# Substitutions in a minibinder against the sugar phosphatase YfbT

The surface this binder covers on YfbT, a sugar phosphatase from Gammaproteobacteria, consists of two helical stretches and their adjoining loops, with both nonpolar and charged side chains. The binder has 65 residues and forms two helices joined by a loop. Every structure and outcome described here is computed, and none is measured in a laboratory.

Target sequence: MKTIPCKGCLFDLDGTLIDSMAAVNRSWSALALRHGLVPDEVLSVIHGRPASESVAELLAGKPDIIQSEIEWLKKQETEDTAGITPLPGAISMLNNLTEKQIPWAIVTSGSEPVAQARIAAAGIPRPQILITADQIKQGKPNPEPYLLGASRLNLQPAECLVFEDAIAGVKSGLAAQSTVIGLLTHATPDMLMNVECIQDYRQVTIHKTEHGADILIQ

Starting binder sequence: GEEELRTLKQFARRLYKIFAELIDDLDNMNAKGVITDKEFPHLYAALMRDYEYIEAENKELMRRA

Backbone model:
């Protein structure tokens, strides 16, 4: 049982607020098959990173088609949201934060149309602040996405609690000097640098305080 | 054993090739207007779910070999 003080929360989307693994696997497996790549090898290197960076790396030998394949993948991911569900307790947690006037944002490596489609498919409450790959120069593991998220909430990064399920995102949040809680959706605690971890949001209780919030993990 | 695993790996290679060809066919059908932009996601999703199911079954067989 642990209590973590904060003034706001920054959430990754895929694997953190929603279970999108099946949809992610379908889209990237299709990209792999289109190019004679092995789907499992592709899937092992993409999580938590911007799609544009991953496509550019995977297709470095074919630079002329990189941009068209980024757009192809964006279309597939926007249109195929089958099987996307919220993580247990995620919607309740976000509603509680809003009700208690604790600011929160979504910070995703996805593009805006993909993120919006997945948020809608999972029934996630509309965030006031949504940081997407379209708004940043350097994606996770660079701290920039979480620095931008904190800034848009008018908070210092050290006042923010970051929720993440991927090593690139954990590194991004730590580099921003935020406290990070890991989601064990795909990874073991070792793989997430042994930050405090939860299975899902049923383990989390929010207490409003005079200076922000206390996040209780059970 | 070795013989069983070799056979399952050959099946996996065949699976990749067939599904890559079907994906290319769907892309071409959509580009030519044979199927609409509204129809394309449904066929694509169905195809990829079948691929995932077959691949998962083959991986399980390979684990036991």
């Amino acid at each position: 049982m642990k209590t973590i003080p904060c003034k706001g929360c920054l959430f990754d989307l895929d694997g953190t607020l929603i279970d999108s693994m099946a949809a992610v696997n379908r889209s990237w497996s299709a990209l792999a098959l289109r190019h004679g790549l092995v789907p499992d090898e592709v899937l092992s290197v993409i999580h938590g990173r911007p799609a544009s960076e991953s496509v550019a790396e995977l297709l470095a030998g074919k630079p002329d088609i990189i941009q068209s394949e980024i757009e192809w993948l964006k279309k597939q991911e926007t249109e195929d949201t089958a099987g996307i569900t919220p993580l247990p307790g995620a919607i309740s947690m976000l509603n509680n934060l809003t009700e208690k006037q604790i600011p929160w944002a979504i910070v995703t490596s996805g593009s805006e149309p993909v993120a919006q489609a997945r948020i809608a498919a999972a029934g996630i409450p509309r965030p006031q602040i949504l940081i997407t790959a379209d708004q940043i120069k350097q994606g996770k593991p660079n701290p920039e996405p979480y620095l931008l998220g904190a800034s848009r909430l008018n908070l210092q990064p050290a006042e923010c609690l970051v929720f993440e399920d991927a090593i690139a995102g954990v590194k991004s949040g730590l580099a921003a000097q935020s406290t990070v809680i890991g989601l064990l959706t795909h990874a073991t605690p070792d793989m997430l640098m042994n930050v405090e971890c939860i299975q899902d949001y049923r383990q989390v209780t929010i207490h409003k305080t005079e200076h922000g919030a206390d996040i209780l993990i059970q | 054993g070795e013989e069983e695993l070799r056979t399952l790996k050959q099946f996996a290679r065949r699976l990749y090739k067939i599904f890559a060809e079907l994906i290319d066919d769907l892309d071409n059908m959509n580009a030519k207007g044979v199927i609409t932009d509204k129809e394309f996601p449904h066929l694509y999703a169905a195809l990829m779910r079948d691929y995932e199911y077959i691949e998962a079954e083959n991986k399980e067989l390979m684990r036991r070999a």

Each trial alters the current lead, meaning the best design so far, and is compared with it. A "position" always belongs to the binder.

## Trial 1: Y to R at position 16 and F to H at position 40

Position 16 lies in the first helix and position 40 in the second. The starting design has no reliable placement on the target, so neither old residue has contacts to describe.

The variant scores far above the start and becomes the current lead. Binder R16 rests against target L33 and V38, while binder H40 only grazes target Q76 and E79. The arginine looks more involved, but the substitutions arrive together and neither can take sole credit.

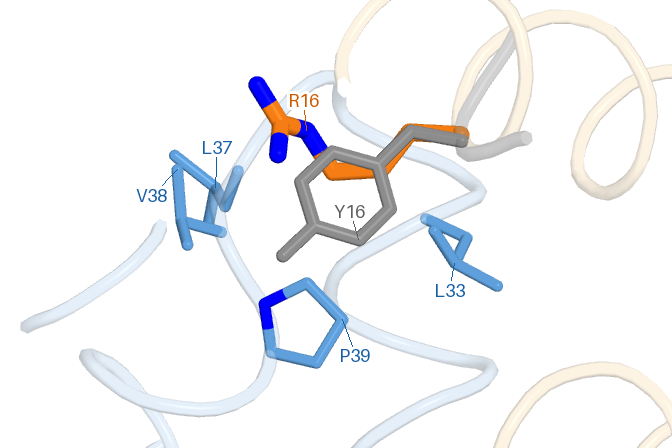
Y to R at position 16, with the old side chain in gray, the new one in orange and target L33, L37, V38 and P39 in blue. Each close-up shows one of several predicted models, with close polar atoms joined by dashes; the discussion ignores those that don't recur across predictions.

## Trial 2: M to F at position 48

Binder M48, in the second helix, nestles among target R26, S29, A30 and L33. With phenylalanine there, the design ranks far worse and can no longer be placed with confidence. Both residues are nonpolar, so shape is the likely difficulty: methionine can bend to fit where a rigid ring cannot.

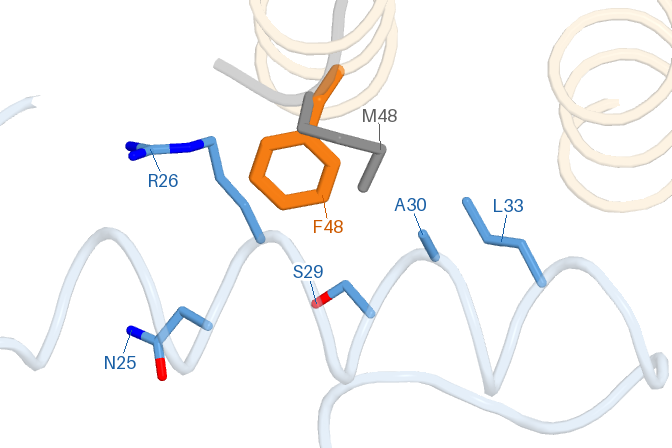
M to F at position 48, with target N25, R26, S29, A30 and L33.

## Trial 3: A to F at position 20

Phenylalanine replaces a small first-helix alanine that touches target L33. Predicted affinity is much lower. The ring reaches target L33 and R34, but binder R16 loses its contact with target V38, suggesting that the added bulk disturbs the neighboring fit.

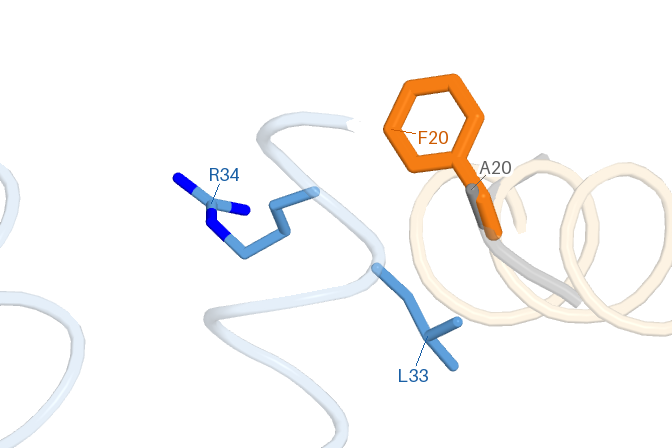
A to F at position 20, beside target L33 and R34.

## Trial 4: A to P at position 20 and E to N at position 52

Binder A20 sits against target L33, and binder E52, in the second helix, brushes target N25, R26 and S29. Changing them to proline and asparagine gives a design that underperforms badly in silico.

The binder adopts a different pose, with no stable contact from the proline and only faint ones between the asparagine and target P143 and A175. Proline tends to disrupt helices, a plausible cause, although this trial does not isolate it.

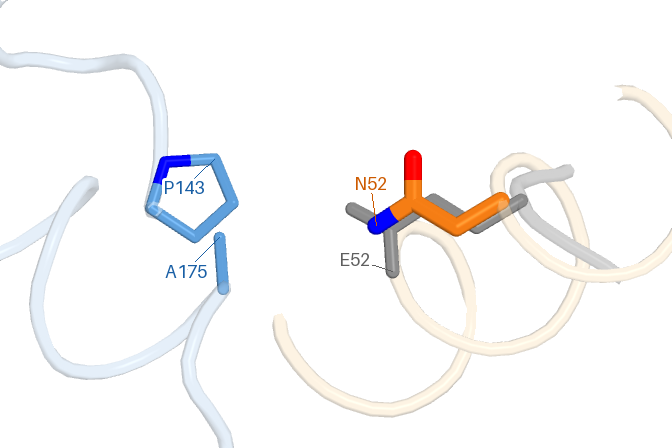
E to N at position 52, with the old binder laid onto the new pose near target P143 and A175.

## Trial 5: Y to M at position 44 and M to E at position 48

Binder Y44, in the second helix, hydrogen bonds to the backbone of target R26 and lies against target A30, W72, Q76 and D80. One turn along, binder M48 contacts target R26, S29, A30 and L33.

Methionine at position 44 with glutamate at position 48 is predicted to be strongly deleterious, and no dependable pose remains. Burying a charge near target A30 and L33 may be costly, but either substitution could contribute.

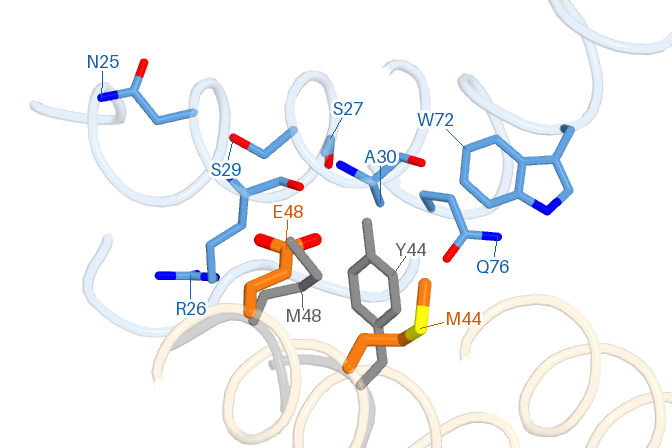
Y to M at position 44 and M to E at position 48, with target residues including R26, A30, W72 and Q76.

## Trial 6: Y to W at position 44

Here only the tyrosine that bonds to the backbone of target R26 changes, becoming tryptophan. The variant scores below the current lead. The larger ring still meets target A30, W72, Q76 and D80, but the hydrogen bond is gone, and binder R49 is no longer close to target R26. The extra bulk may shift how the helix sits.

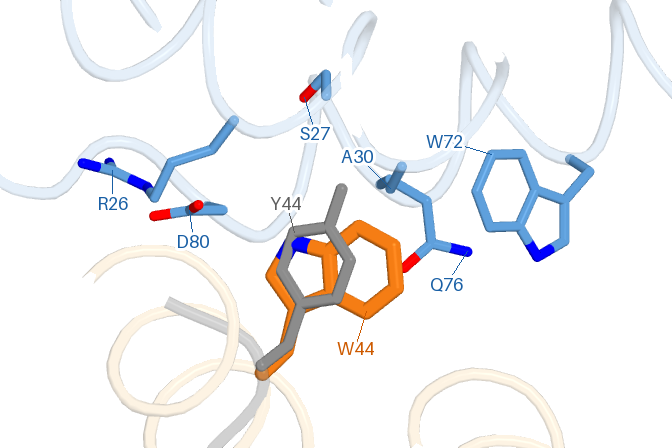
Y to W at position 44, among target R26, S27, A30, W72, Q76 and D80.

## Trial 7: Y to K at position 44

The same tyrosine, whose neighbors include target A30 and W72, gives way to a flexible, positively charged lysine. This design ranks worse. Lysine touches and hydrogen bonds to target Q76 but gives up the other contacts, so a charged chain seems a poor match for this partly nonpolar patch.

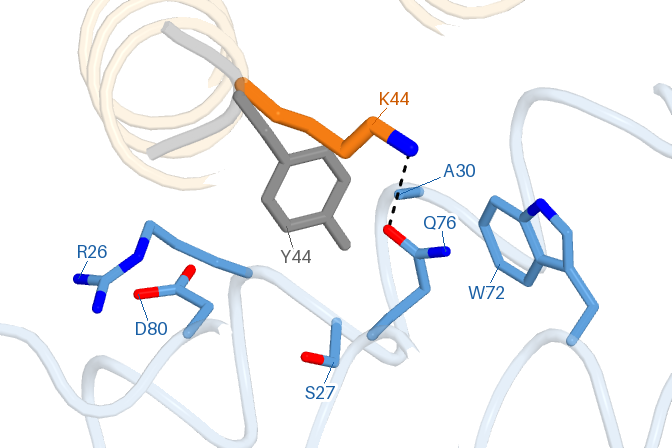
Y to K at position 44, with target R26, S27, A30, W72, Q76 and D80.

## Trial 8: R to W at position 49

Binder R49, in the second helix, holds its positive charge near that of target R26. Exchanging it for tryptophan is predicted to be roughly neutral, and the current lead stays. The like-charge pairing disappears, but the ring finds no lasting target contact, which may explain why little changes.

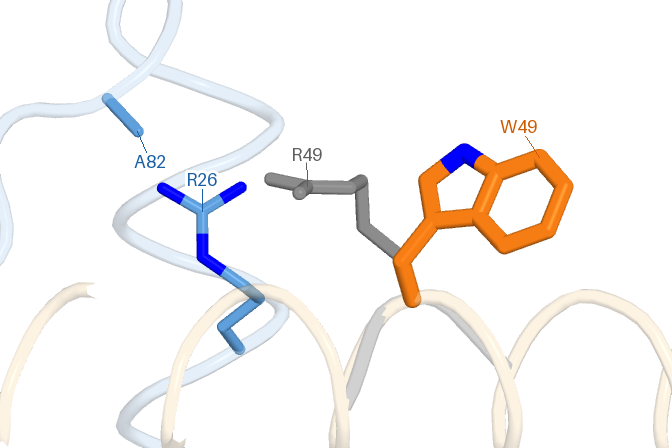
R to W at position 49, with target R26 and A82.

## Trial 9: M to E at position 48 and Y to I at position 51

Both old residues lie in the second helix and touch target L33. The methionine also meets target R26, S29 and A30, and the tyrosine meets target P39.

With glutamate and isoleucine in their places, the design scores far below the current lead and its placement becomes uncertain. Glutamate at position 48 is shared with trial 5, making it a suspect, though both trials include a second substitution.

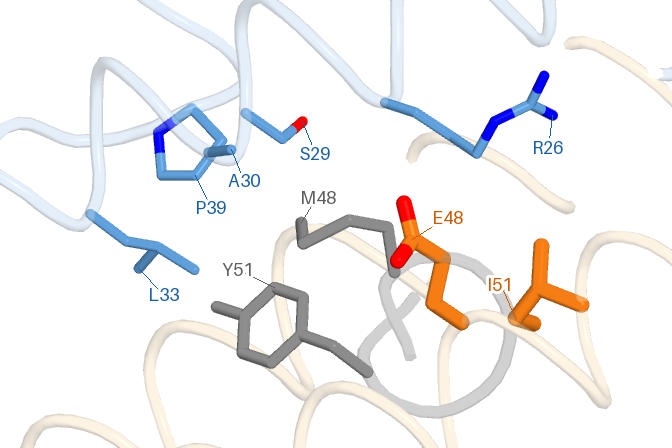
M to E at position 48 and Y to I at position 51, with target R26, S29, A30, L33 and P39.

## Trial 10: R to Y at position 49

Tyrosine now replaces the binder arginine near target R26. The variant ranks about level with the current lead and is not kept. Like tryptophan, tyrosine makes no persistent contact, so removing the positive charge appears insufficient by itself.

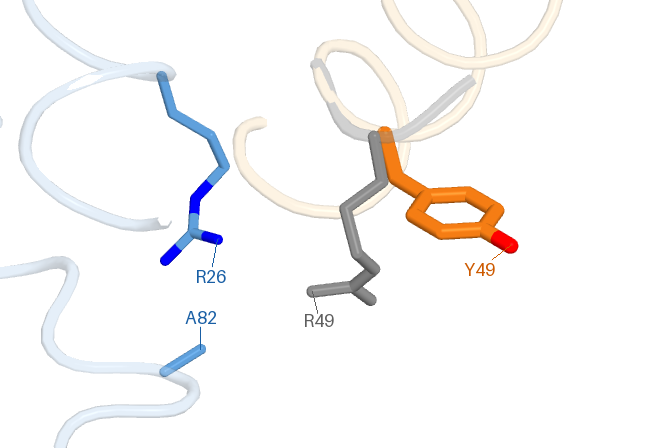
R to Y at position 49, with target R26 and A82.

## Trial 11: R to D at position 49

Aspartate in place of arginine reverses the charge facing target R26. Predicted affinity is higher, and this variant becomes the current lead.

Binder D49 forms a salt bridge with target R26, and binder E52 gains contact with target N25. Since the uncharged replacements make little difference, the benefit probably comes from the new attraction.

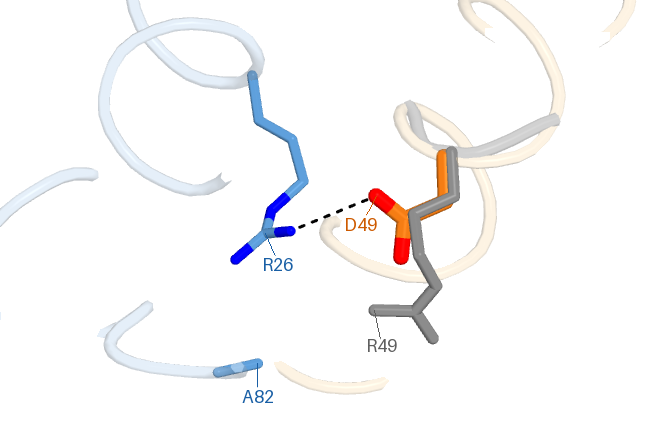
R to D at position 49, with target R26 and A82.

## Trial 12: N to A at position 30

Binder N30, in the first helix, only skims target K75. Trimming it to alanine leaves predicted affinity about the same, and the asparagine is retained. Alanine has no steady partner on the target, and the faint contact it removes apparently matters little in this design.

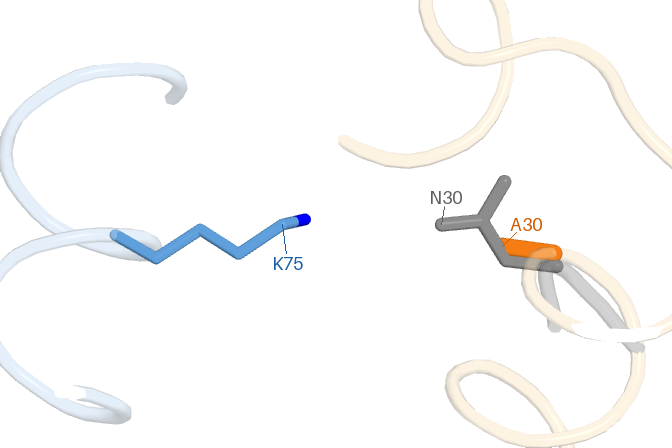
N to A at position 30, with target K75.

## Trial 13: R to I at position 16

Isoleucine replaces the binder arginine lying across target L33 and V38. The design ranks far worse. Isoleucine keeps the contact with L33 but misses V38, and binder E52 loses its packing against target N25. Arginine has no salt bridge here, so its value may lie in the reach of its long side chain.

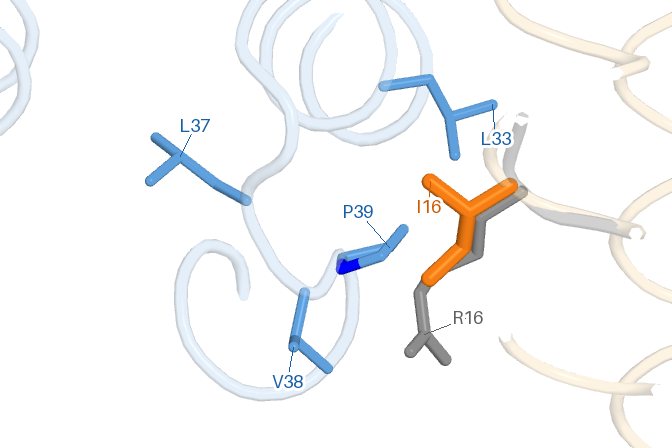
R to I at position 16, with target L33, L37, V38 and P39.

## Trial 14: A to L at position 20

The binder alanine against target L33 becomes leucine. The substitution is predicted to be highly deleterious, leaving no trustworthy pose. Taken with the phenylalanine result, this suggests there is room for only a small side chain.

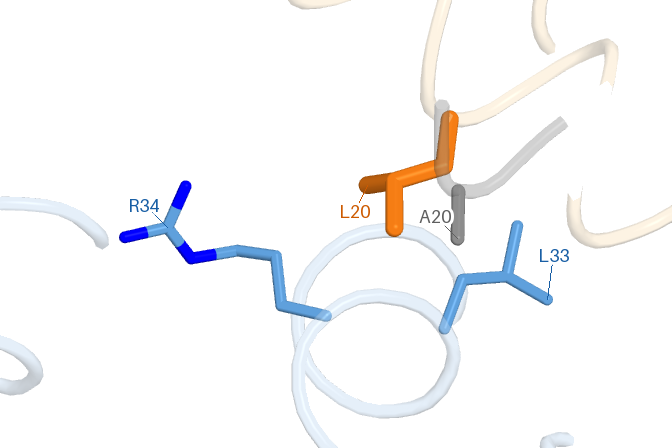
A to L at position 20, with target L33 and R34.

## Trial 15: E to Y at position 52

In the current lead, binder E52 touches target N25 and hydrogen bonds to the backbone of target R26. The tyrosine variant underperforms in silico. Yet the new residue lies against target N25 and S29, with hydrogen bonds to the backbone of N25 and to S29. These contacts do not explain the decline.

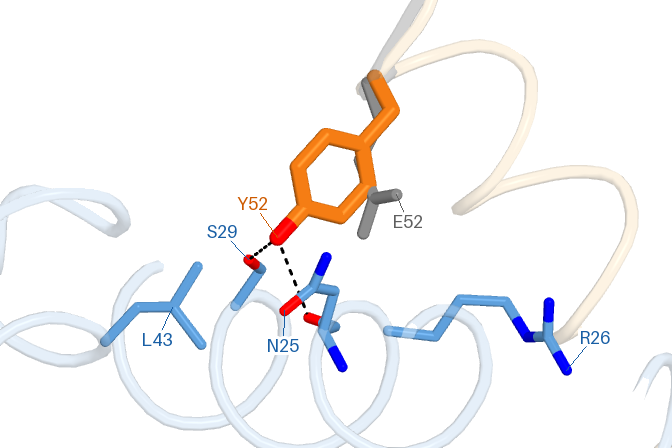
E to Y at position 52, with target N25, R26, S29 and L43.

## Trial 16: Y to I at position 44

Isoleucine replaces the binder tyrosine that bonds to the backbone of target R26 and contacts target A30, W72, Q76 and D80. The variant scores far above the current lead and takes its place.

Isoleucine touches only target W72 and Q76, and binder A45 loses contact with target R26. However, target K75 gains a hydrogen bond from binder N30, plus packing and a salt bridge from D37 in the binder's loop. A compact nonpolar residue may let this end of the binder settle toward K75 in a way that the longer tyrosine, tryptophan and lysine do not. The tyrosine's hydrogen bond appears dispensable.

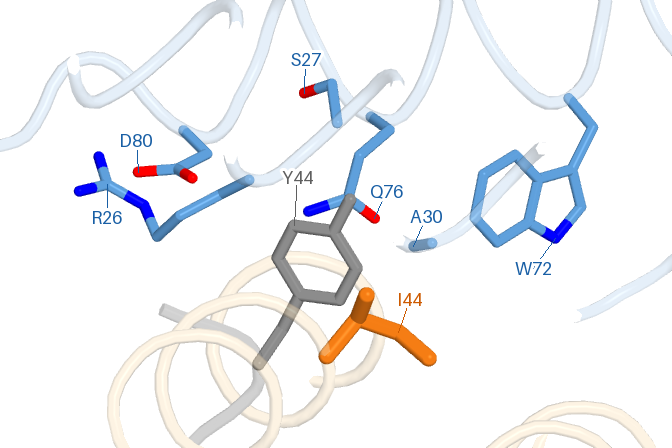
Y to I at position 44, with target R26, S27, A30, W72, Q76 and D80.

## The resulting design

The best design overall comes from trial 16 and ranks far better than the start, with a confidently predicted interface. It carries Y to R at position 16, F to H at position 40, Y to I at position 44 and R to D at position 49.

Final binder sequence: GEEELRTLKQFARRLRKIFAELIDDLDNMNAKGVITDKEHPHLIAALMDDYEYIEAENKELMRRA

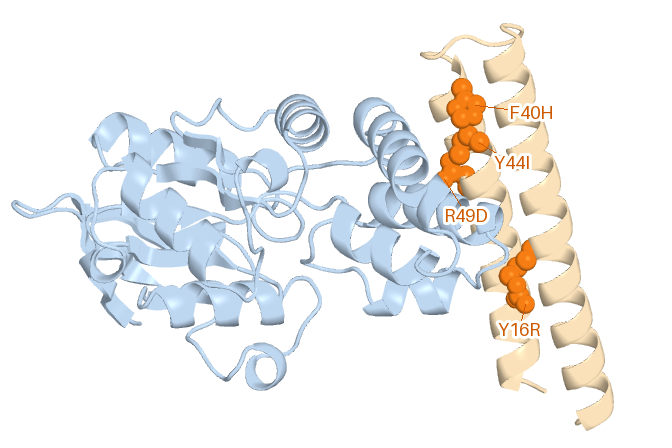
The final complex, with the target in pale blue, the binder in pale orange and side chains that differ from the start as orange spheres.

## What this target wants from a binder

The predictions favor a close fit around target L33, with a long arginine at position 16, a small alanine at position 20 and a flexible methionine at position 48. They also favor compact, nonpolar isoleucine at position 44, against target W72 and Q76, and a negative charge at position 49, facing target R26.

Other modelled contacts support this core, though their individual worth is not established. Binder I23 and Y51 add packing on target L33, and binder H40 and P41 rest on the target helix bearing W72 and Q76. Binder D27, D37, K38 and K59 form salt bridges with target R34, K75, E79 and D40, respectively.

The predictions disfavor isoleucine at position 16, bulk at position 20, tryptophan or lysine at position 44, phenylalanine at position 48 and tyrosine at position 52. Proline at position 20 and glutamate at position 48 also look risky, although they appear only in paired substitutions. Across this surface, the favored side chain is the one whose size and charge suit its site, even when another makes more contacts.